# A nanobody against an Enterococcus acyltransferase

The target is an Enterococcus acyltransferase, possibly just one domain of it: MDPIIEKRLKLINTFENNQLRILLFRKSVRSCGEELFLGKDVFFLSGSNITIGKNVIVMDNVCFLDFDTINIGNNVIIGEGVTVYPGVTVGDNVILNPFTVVKKSIF

The starting binder is a nanobody: QVQLVESGGGLVQAGGSLTLSCVASGRTFSIYAMGWFRQAPGKEREFVAAIRWSGGRTRYADSVKGRFTISRDDAKNTVYLQMNSLKPEETAVYYCAAVSIYLYPLDPDVSVYWGQGTQVTVSS

A model of the two together, with the target as the first chain:
Amino acid sequence: MDPIIEKRLKLINTFENNQLRILLFRKSVRSCGEELFLGKDVFFLSGSNITIGKNVIVMDNVCFLDFDTINIGNNVIIGEGVTVYPGVTVGDNVILNPFTVVKKSIF
Amino acid sequence: QVQLVESGGGLVQAGGSLTLSCVASGRTFSIYAMGWFRQAPGKEREFVAAIRWSGGRTRYADSVKGRFTISRDDAKNTVYLQMNSLKPEETAVYYCAAVSIYLYPLDPDVSVYWGQGTQVTVSS
């Protein structure tokens, strides 16, 4: 296991500082557009299969199950406690209500 | 490459317990996370549990939280799923999955591997 990636994943889940958590998350995902909001206790595996557009809001306790590619479009709101399944694409301007389990792509 | 082999499935009475194992072989040093999914006949694949190698972080589907425990044994490259208080609706084929990141993190080559599955049958 790459020690730098391991340490980065650990730090994301232990910090309350939003700016530092956002930076570490951006380095973990494949790509991330500008203007990200990142809530607390967001779960993901490696992050390397996740692409995120601009102006995305990720609320608390969101879970990305990146056992396959996950693509998040622009201007998306991911509500608290949402789970995103492997292989899901969320289109631009989508609002995911809290505690939704997203098993299939939504546009 | 990584190969995953599940074992420990079988027939169990409702309320009973069962432990699933998933042994990883091959290039296992690059594994960053493993997890379990299940699929009942005629239903969509359902997430059960995941464990991230770094920091031991876990996540469970709400339907199994408090009854199932995912754990790992690094020395054996094995992930376990302890299933307690089993319900008939948990009858399914259980699949192990692994996420591997290979060598080059600036543009990482992410690979995902799936096992062949193990049948769990929970009788009333």

Both chains are numbered sequentially, without an antibody numbering scheme. All structures and binding effects here are computed predictions, not measurements.

The site lies mostly in the target's loops. There, its hydrophobic Phe43, Leu45, Leu65, Phe67 and Tyr85 sit among polar residues such as Ser46, Asn49, Asp66 and Asp68. The nanobody meets them with its framework and its three variable loops, CDR1, CDR2 and CDR3. Each step mutates the running best, initially the starting binder. Below, target residues are marked as such, and all others are the binder's.

## CDR2 and the surface around target Leu45

Problem: Is the Arg52Leu+Val99Ile variant predicted to outperform the running best at binding?

Solution: No, it underperforms badly. In CDR2, Arg52 packs against target Leu9 and Leu45 and hydrogen-bonds to the backbone of target Phe44; in CDR3, Val99 touches target Phe67. The variant has no reliable pose. Leucine's side chain cannot make that hydrogen bond, which may contribute.

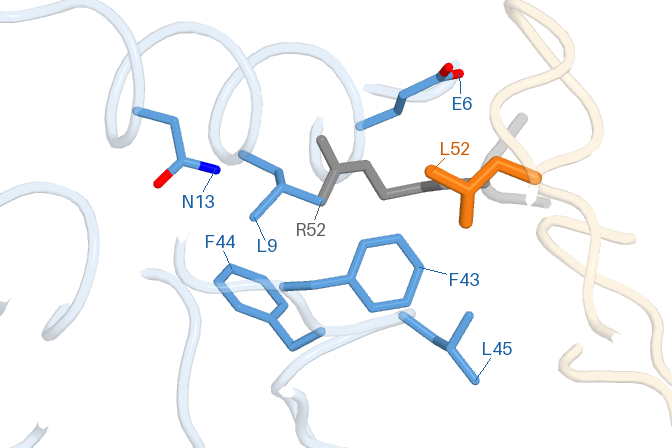
Arg52Leu near target Leu9, Phe44 and Leu45, with the old side chain gray, the new one orange and target residues blue. Only one of the repeated predictions is pictured each time, with dashes for its possible hydrogen bonds; the text follows the consensus of the predictions, so the two can differ.

Problem: Is predicted binding diminished in the Ala50Lys+Arg52Lys+Ser54Gly variant?

Solution: Yes, greatly, and no trustworthy pose emerges. All three sit in CDR2, where Ala50 lies against target Phe67 and Ser54 against target Glu6. Lysine preserves the charge at 52, but at 50 it puts a long, charged chain beside an aromatic ring, plausibly a poor fit.

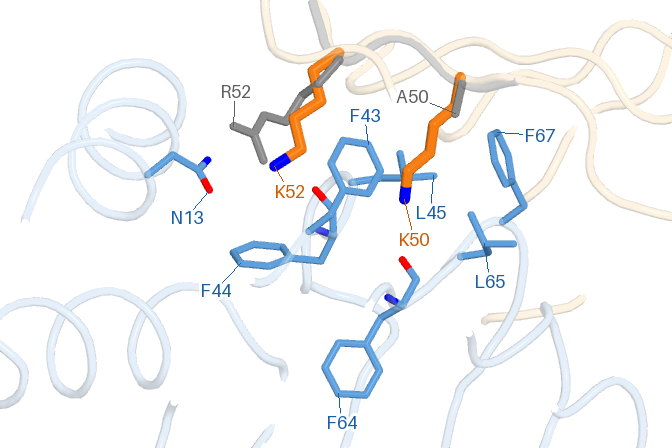
Arg52Lys+Ala50Lys overlaid on the earlier pose, with target Phe44, Leu45 and Phe67.

Problem: How does predicted binding shift, if at all, with Met34Tyr+Val99Phe?

Solution: It shifts far downward. Position 34 in CDR1 only grazes target Phe67, before and after. Phe99 keeps valine's contact with that ring and adds target Leu45, Ser46 and Asp66. More contact need not help: a nonpolar ring may suit those last two polar neighbors poorly.

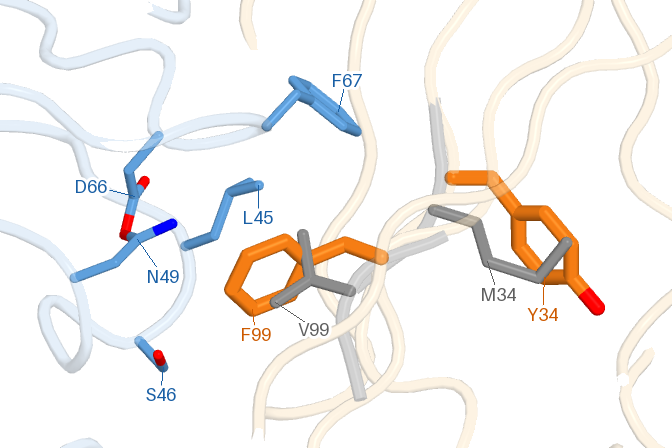
Val99Phe+Met34Tyr with target Leu45, Ser46, Asp66 and Phe67.

## The rim near the target's N-terminus

Problem: Is Ser54Thr+Ile101Thr expected to outperform the running best?

Solution: No, it underperforms. Ser54 touches target Glu6, and Ile101 in CDR3 touches target Ser46, but neither threonine keeps a steady contact. Val99 gains target Leu45, while Arg52 loses its backbone hydrogen bond. Even modest mutations can apparently unsettle a neighbor.

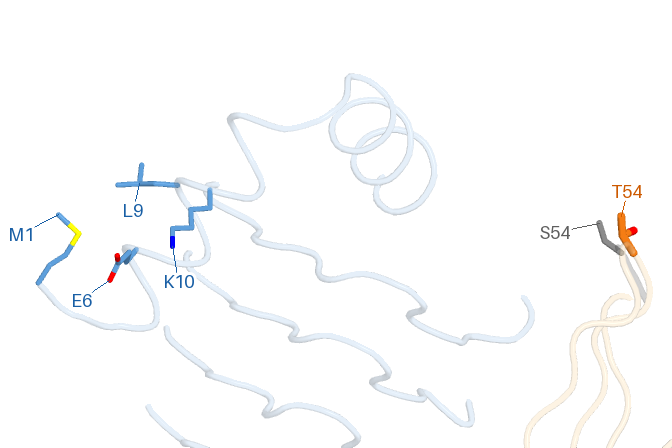
Ser54Thr near target Glu6, Leu9 and Lys10.

Problem: Does Tyr32Arg+Ser54Ile diminish modelled binding?

Solution: Yes, severely, leaving the placement uncertain. Tyr32 in CDR1 rests on target Met1 and Ile5. Arginine brings charge to those nonpolar partners, while isoleucine brings a nonpolar group toward target Glu6. Either mismatch could matter.

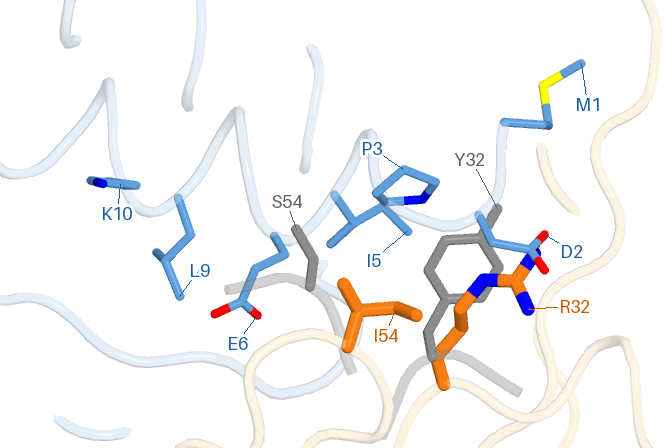
Tyr32Arg+Ser54Ile with target Met1, Ile5 and Glu6.

Problem: Which way, if any, does Ser54Lys+Arg57Lys+Val99Ile move predicted binding?

Solution: Far downward, and the pose moves too. Lys54 finds no steady partner, despite a charge that might suit target Glu6. In CDR2, Arg57 lies against target Asn13 and Phe43, whereas Lys57 merely brushes the latter. Ile99 adds target Leu45 and Ser46 to target Phe67, apparently without compensating.

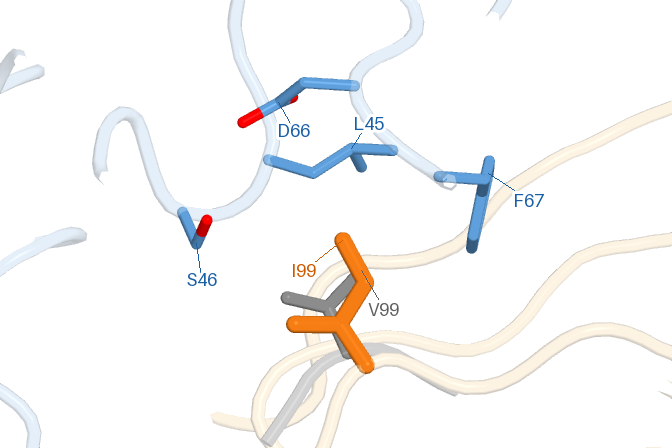
Val99Ile with target Leu45, Ser46, Asp66 and Phe67.

## CDR3 and its neighboring loops

Problem: Is Val99Lys+Ile101Asn+Val112Tyr predicted to outperform the running best?

Solution: Yes, it outperforms, and all three mutations carry forward. Where Val99 touched target Phe67, Lys99 forms a salt bridge with target Asp66 and hydrogen-bonds to its backbone and to target Ser46 and Asn49. Also in CDR3, Tyr112 keeps valine's contact with target Phe67 and adds packing and a hydrogen bond with target Asp68. Asn101 leaves target Ser46 and only skims target Asp2. Satisfying this polar, acidic patch is a likely explanation, though no mutation is isolated.

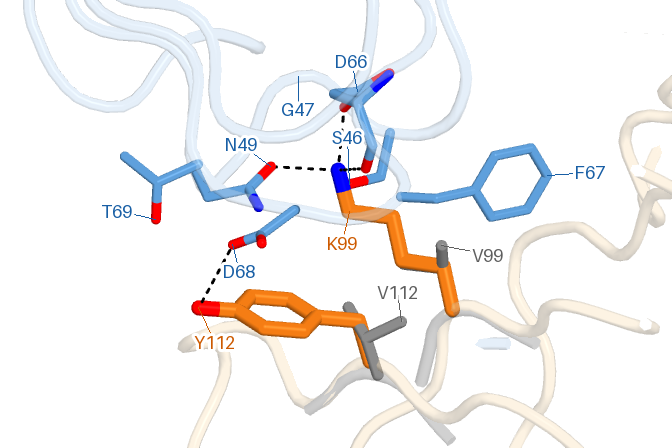
Val99Lys+Val112Tyr with target Ser46, Asn49, Asp66, Phe67 and Asp68.

Problem: Is expected binding diminished by Ser54Arg+Arg57Lys+Tyr112Gln?

Solution: Yes, sharply, with no dependable pose. In the running best, Ser54 now hydrogen-bonds to target Glu6, and Arg57 to target Asn13. Both donors change shape here, and glutamine removes the ring lying against target Phe67, so several losses may add up.

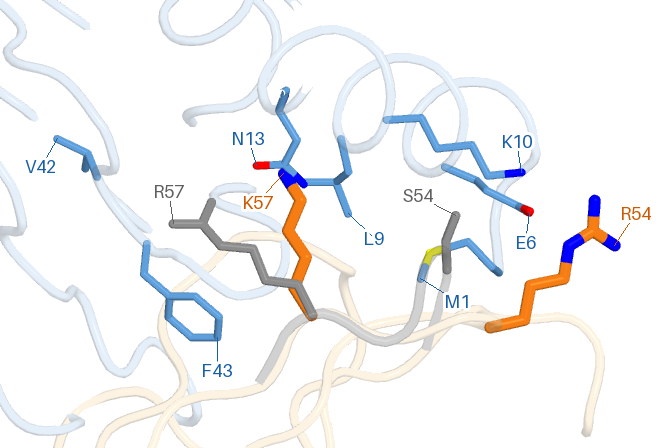
Ser54Arg+Arg57Lys overlaid on the earlier pose, with target Glu6, Asn13 and Phe43.

Problem: What happens to predicted binding with Gly35Met+Ser54Asp?

Solution: It drops steeply, and the model cannot settle on a pose. Gly35 in CDR1 is just within reach of target Phe67 and may leave little room for methionine. Aspartate replaces serine's hydroxyl with a negative charge that target Glu6 could repel.

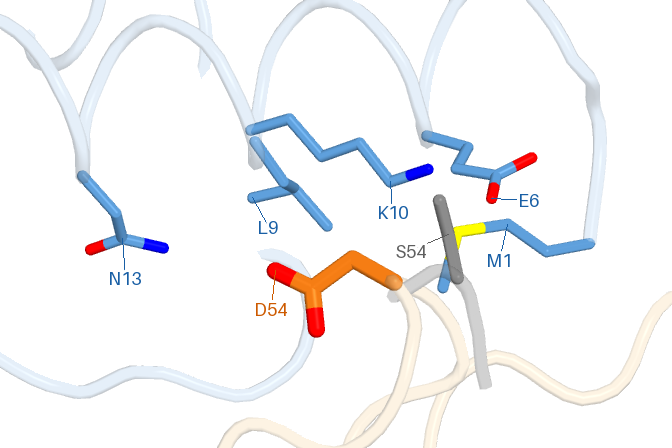
Ser54Asp near target Glu6, Lys10 and Asn13.

Problem: Should we expect Arg52Met+Lys99Leu+Val110Leu to outperform the running best?

Solution: No, it falls far short and lacks a credible pose. Methionine cannot reproduce Arg52's hydrogen bonds to target Asn13 and Phe44, nor leucine Lys99's salt bridge and hydrogen bonds. Val110 in CDR3 only grazes target Ser48, so the two lost polar anchors are the likelier cause.

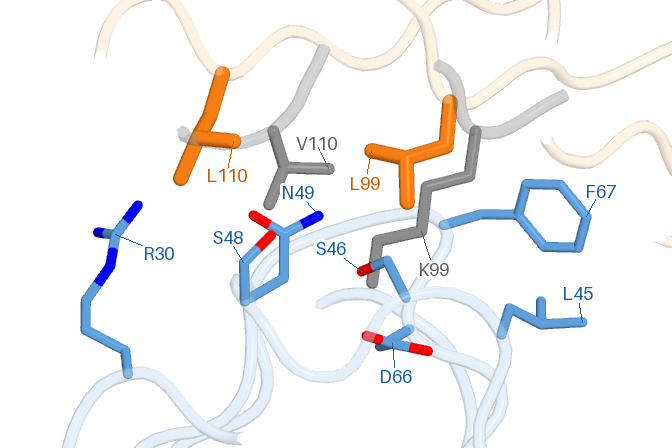
Lys99Leu+Val110Leu with target Ser46, Ser48, Asn49 and Asp66.

Problem: Is computed binding diminished in Met34Leu+Lys99Arg+Tyr112Leu?

Solution: Yes, heavily, and the pose is unresolved. Met34 has little contact to lose. Arginine keeps the charge at 99, but its broad tip may not fit between target Ser46 and Asp66. Leucine at 112 also gives up the ring that meets target Phe67 and Asp68.

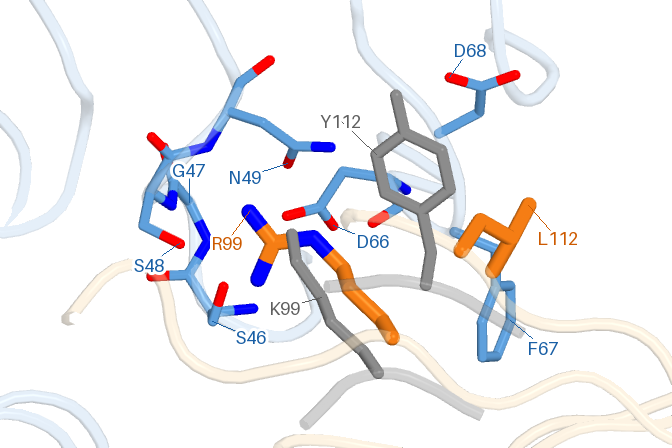
Lys99Arg+Tyr112Leu overlaid on the earlier pose, with target Ser46, Asp66, Phe67 and Asp68.

## The surfaces around target Phe43 and Phe67

Problem: How does modelled binding respond to Gly35Met+Arg59Trp+Ala97Met?

Solution: It shifts far downward, without a reliable pose. Gly35 and CDR3's Ala97 both border target Phe67, so two methionines could crowd that ring. Tryptophan also replaces CDR2's flexible Arg59, which lies along target Phe43 and Cys63, with a rigid, bulky group.

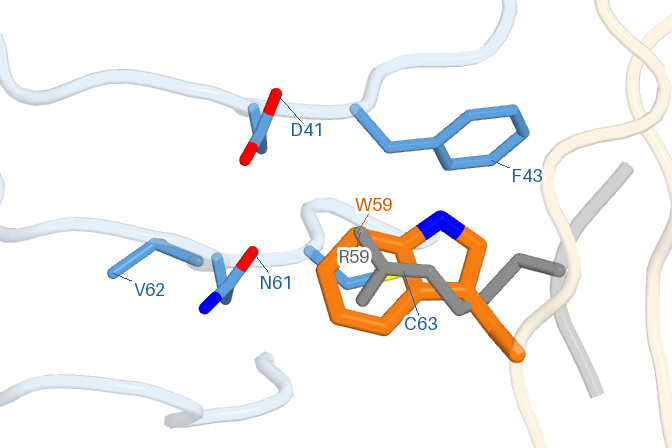
Arg59Trp near target Phe43, Asn61 and Cys63.

Problem: Is Arg52Phe+Arg59Asn+Asp109Thr predicted to outperform the running best?

Solution: No, it underperforms by a wide margin, and its placement is uncertain. Phenylalanine cannot supply Arg52's hydrogen bonds, and asparagine has less reach than Arg59 across target Phe43 and Cys63. Asp109 in CDR3 has no steady partner at this stage, which points suspicion toward the arginines.

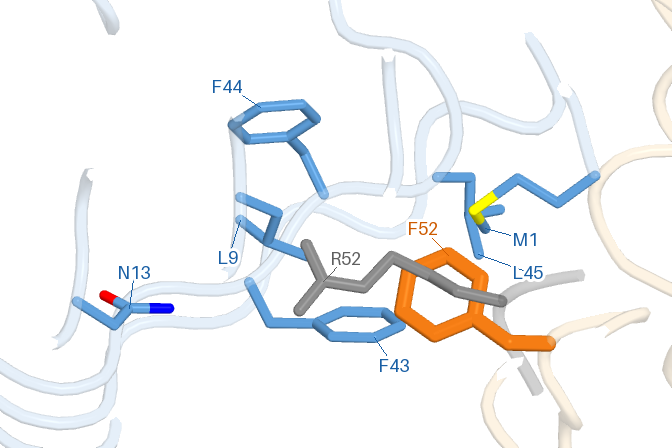
Arg52Phe with target Asn13, Phe43, Phe44 and Leu45.

Problem: Does Arg57Ser+Arg59Asn+Asn101Leu diminish predicted binding?

Solution: Yes, greatly, and no convincing pose is found. Asn101 hardly meets target Asp2, so little contact is at stake there. Shortening both arginines probably withdraws CDR2 from target Asn13 and Cys63.

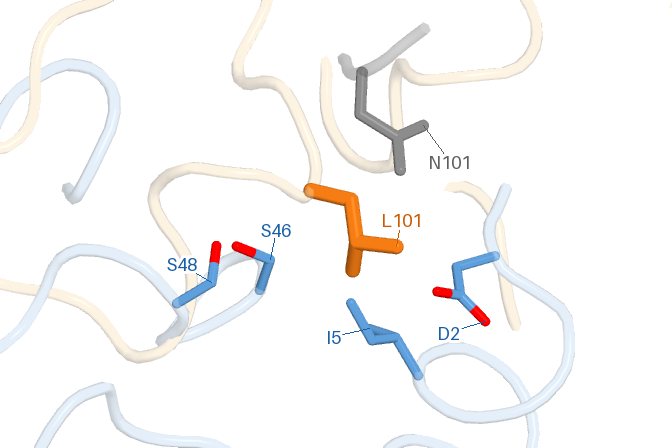
Asn101Leu overlaid on the earlier pose, with target Asp2, Ile5 and Ser46.

Problem: How does expected binding shift, if at all, with Ser30Val+Arg59Phe?

Solution: It shifts far downward, with the pose in doubt. Ser30 in CDR1 touches target Met1 and hydrogen-bonds to its backbone, a bond valine's side chain cannot make. Phenylalanine might seem suited to target Phe43, but it removes a positive charge, and we cannot separate the two effects.

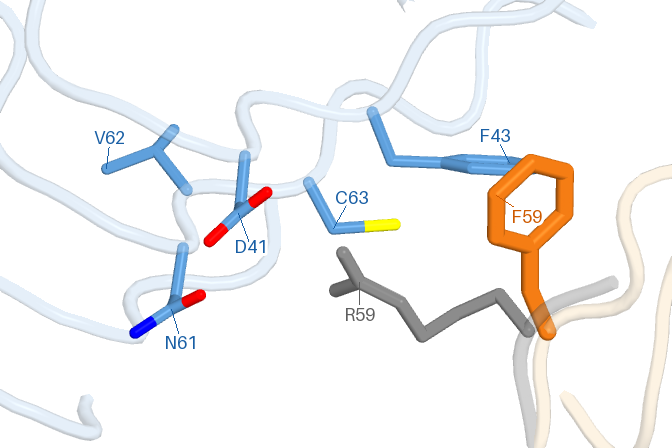
Arg59Phe overlaid on the earlier pose, with target Asp41, Phe43 and Cys63.

Problem: Does Arg57Gly+Arg59Asn outperform the running best in the predictions?

Solution: No, it does much worse. Gly57 loses the hydrogen bond to target Asn13 and only skims target Glu6 and Phe43. Asn59 keeps target Phe43 but loses target Cys63. This supports the inference that CDR2 needs reach here.

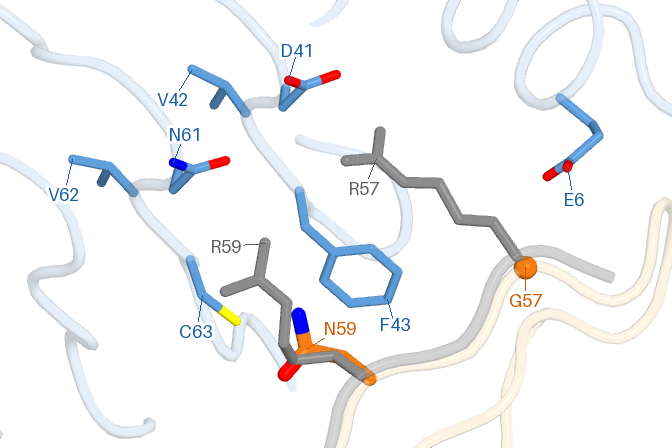
Arg59Asn+Arg57Gly with target Glu6, Phe43 and Cys63.

Problem: Is predicted binding diminished in the Tyr32Leu+Tyr112Phe variant?

Solution: No, it is enhanced, and both mutations join the running best. Tyr32 rested on target Met1, Ile5 and Ser46, whereas Leu32 only brushes the last. Phe112 gives up the hydrogen bond to target Asp68 but packs against it and target Phe67 and Asn49. Lys99 loses its bond to target Asn49, and framework Glu44 some packing with target Lys104. These contacts do not readily explain the gain, but they suggest the hydroxyl at 112 is dispensable.

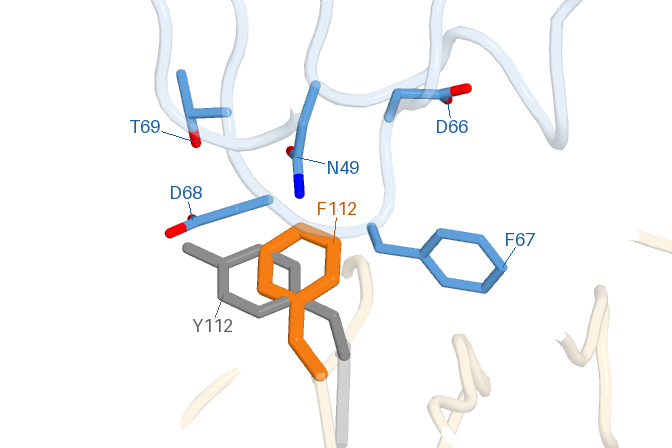
Tyr112Phe with target Asn49, Phe67 and Asp68.

Problem: Where does Gly35Met+Ala50Met+Phe112Asn take modelled binding?

Solution: Far downward, with no trustworthy pose. All three positions border target Phe67. The methionines add bulk where the residues were tiny, and asparagine removes an aromatic partner, plausibly spoiling the fit from both sides.

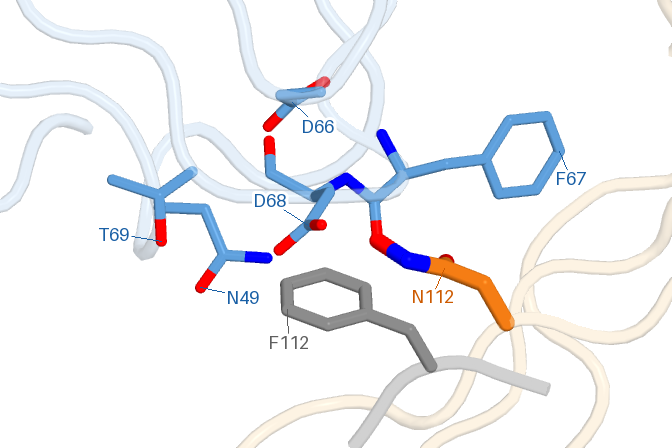
Phe112Asn with target Asn49, Phe67 and Asp68.

Problem: Is Met34Leu+Arg59Tyr expected to outperform the running best?

Solution: No, it underperforms badly. Leu34, like methionine, only grazes target Phe67. Tyr59 keeps target Phe43 and Cys63 and adds target Leu65, trading Arg59's hydrogen bond to the backbone of target Asn61 for one to target Thr83. Lys99 gains contacts too, so the contacts alone do not explain the decline. Arginine's charge may matter, or leucine may disturb the nanobody's core.

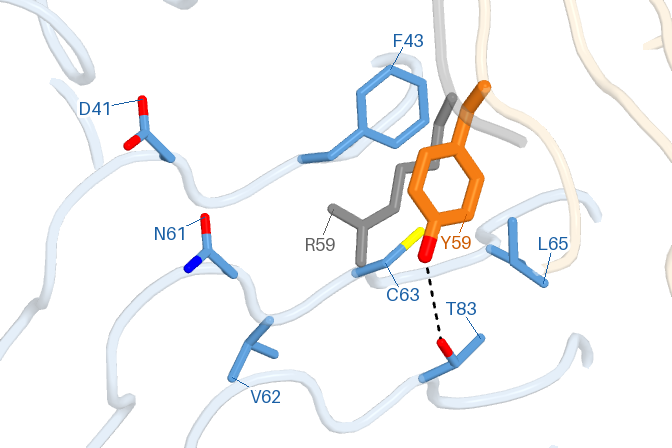
Arg59Tyr with target Phe43, Asn61, Cys63, Leu65 and Thr83.

## The whole interface

The overall best carries Tyr32Leu+Val99Lys+Ile101Asn+Val112Phe relative to the start. It is predicted to bind far better, with a confidently modelled interface: QVQLVESGGGLVQAGGSLTLSCVASGRTFSILAMGWFRQAPGKEREFVAAIRWSGGRTRYADSVKGRFTISRDDAKNTVYLQMNSLKPEETAVYYCAAKSNYLYPLDPDVSFYWGQGTQVTVSS

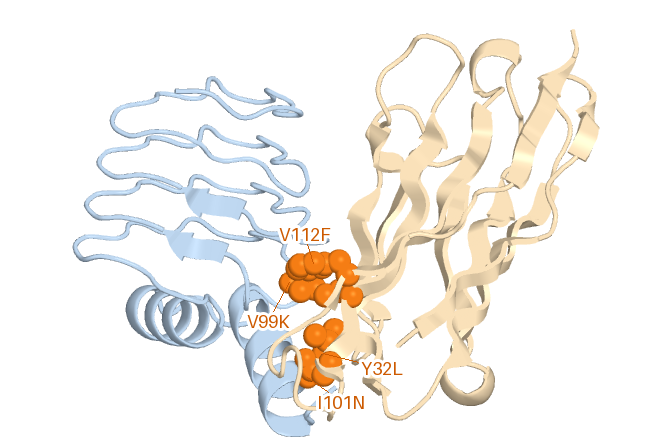
The final complex, with the target pale blue, the binder pale orange and side chains that differ from the start as orange spheres.

What does this target want? The predictions favor a snug nonpolar enclosure for target Phe67: small Ala50 and Ala97, with aromatic Phe37 and Phe112. Framework Phe47 covers target Leu65 and Tyr85, and Ala33 meets target Leu45.

Around that center, they favor well-placed charges. Lys99 engages target Asp66 and Ser46, while Glu44 and Asp109 form salt bridges with target Lys104 and Arg30, respectively. In CDR2, Arg52 and Arg59 hydrogen-bond to the target backbone, and Arg57 and Arg59 lie against target Phe43.

The predictions disfavor bulk at 35, 50 and 97, a nonpolar residue or arginine in place of Lys99, loss of the ring at 112, and replacement of Ser54 or these CDR2 arginines. Because every step combines mutations, these preferences are inferences from patterns across variants.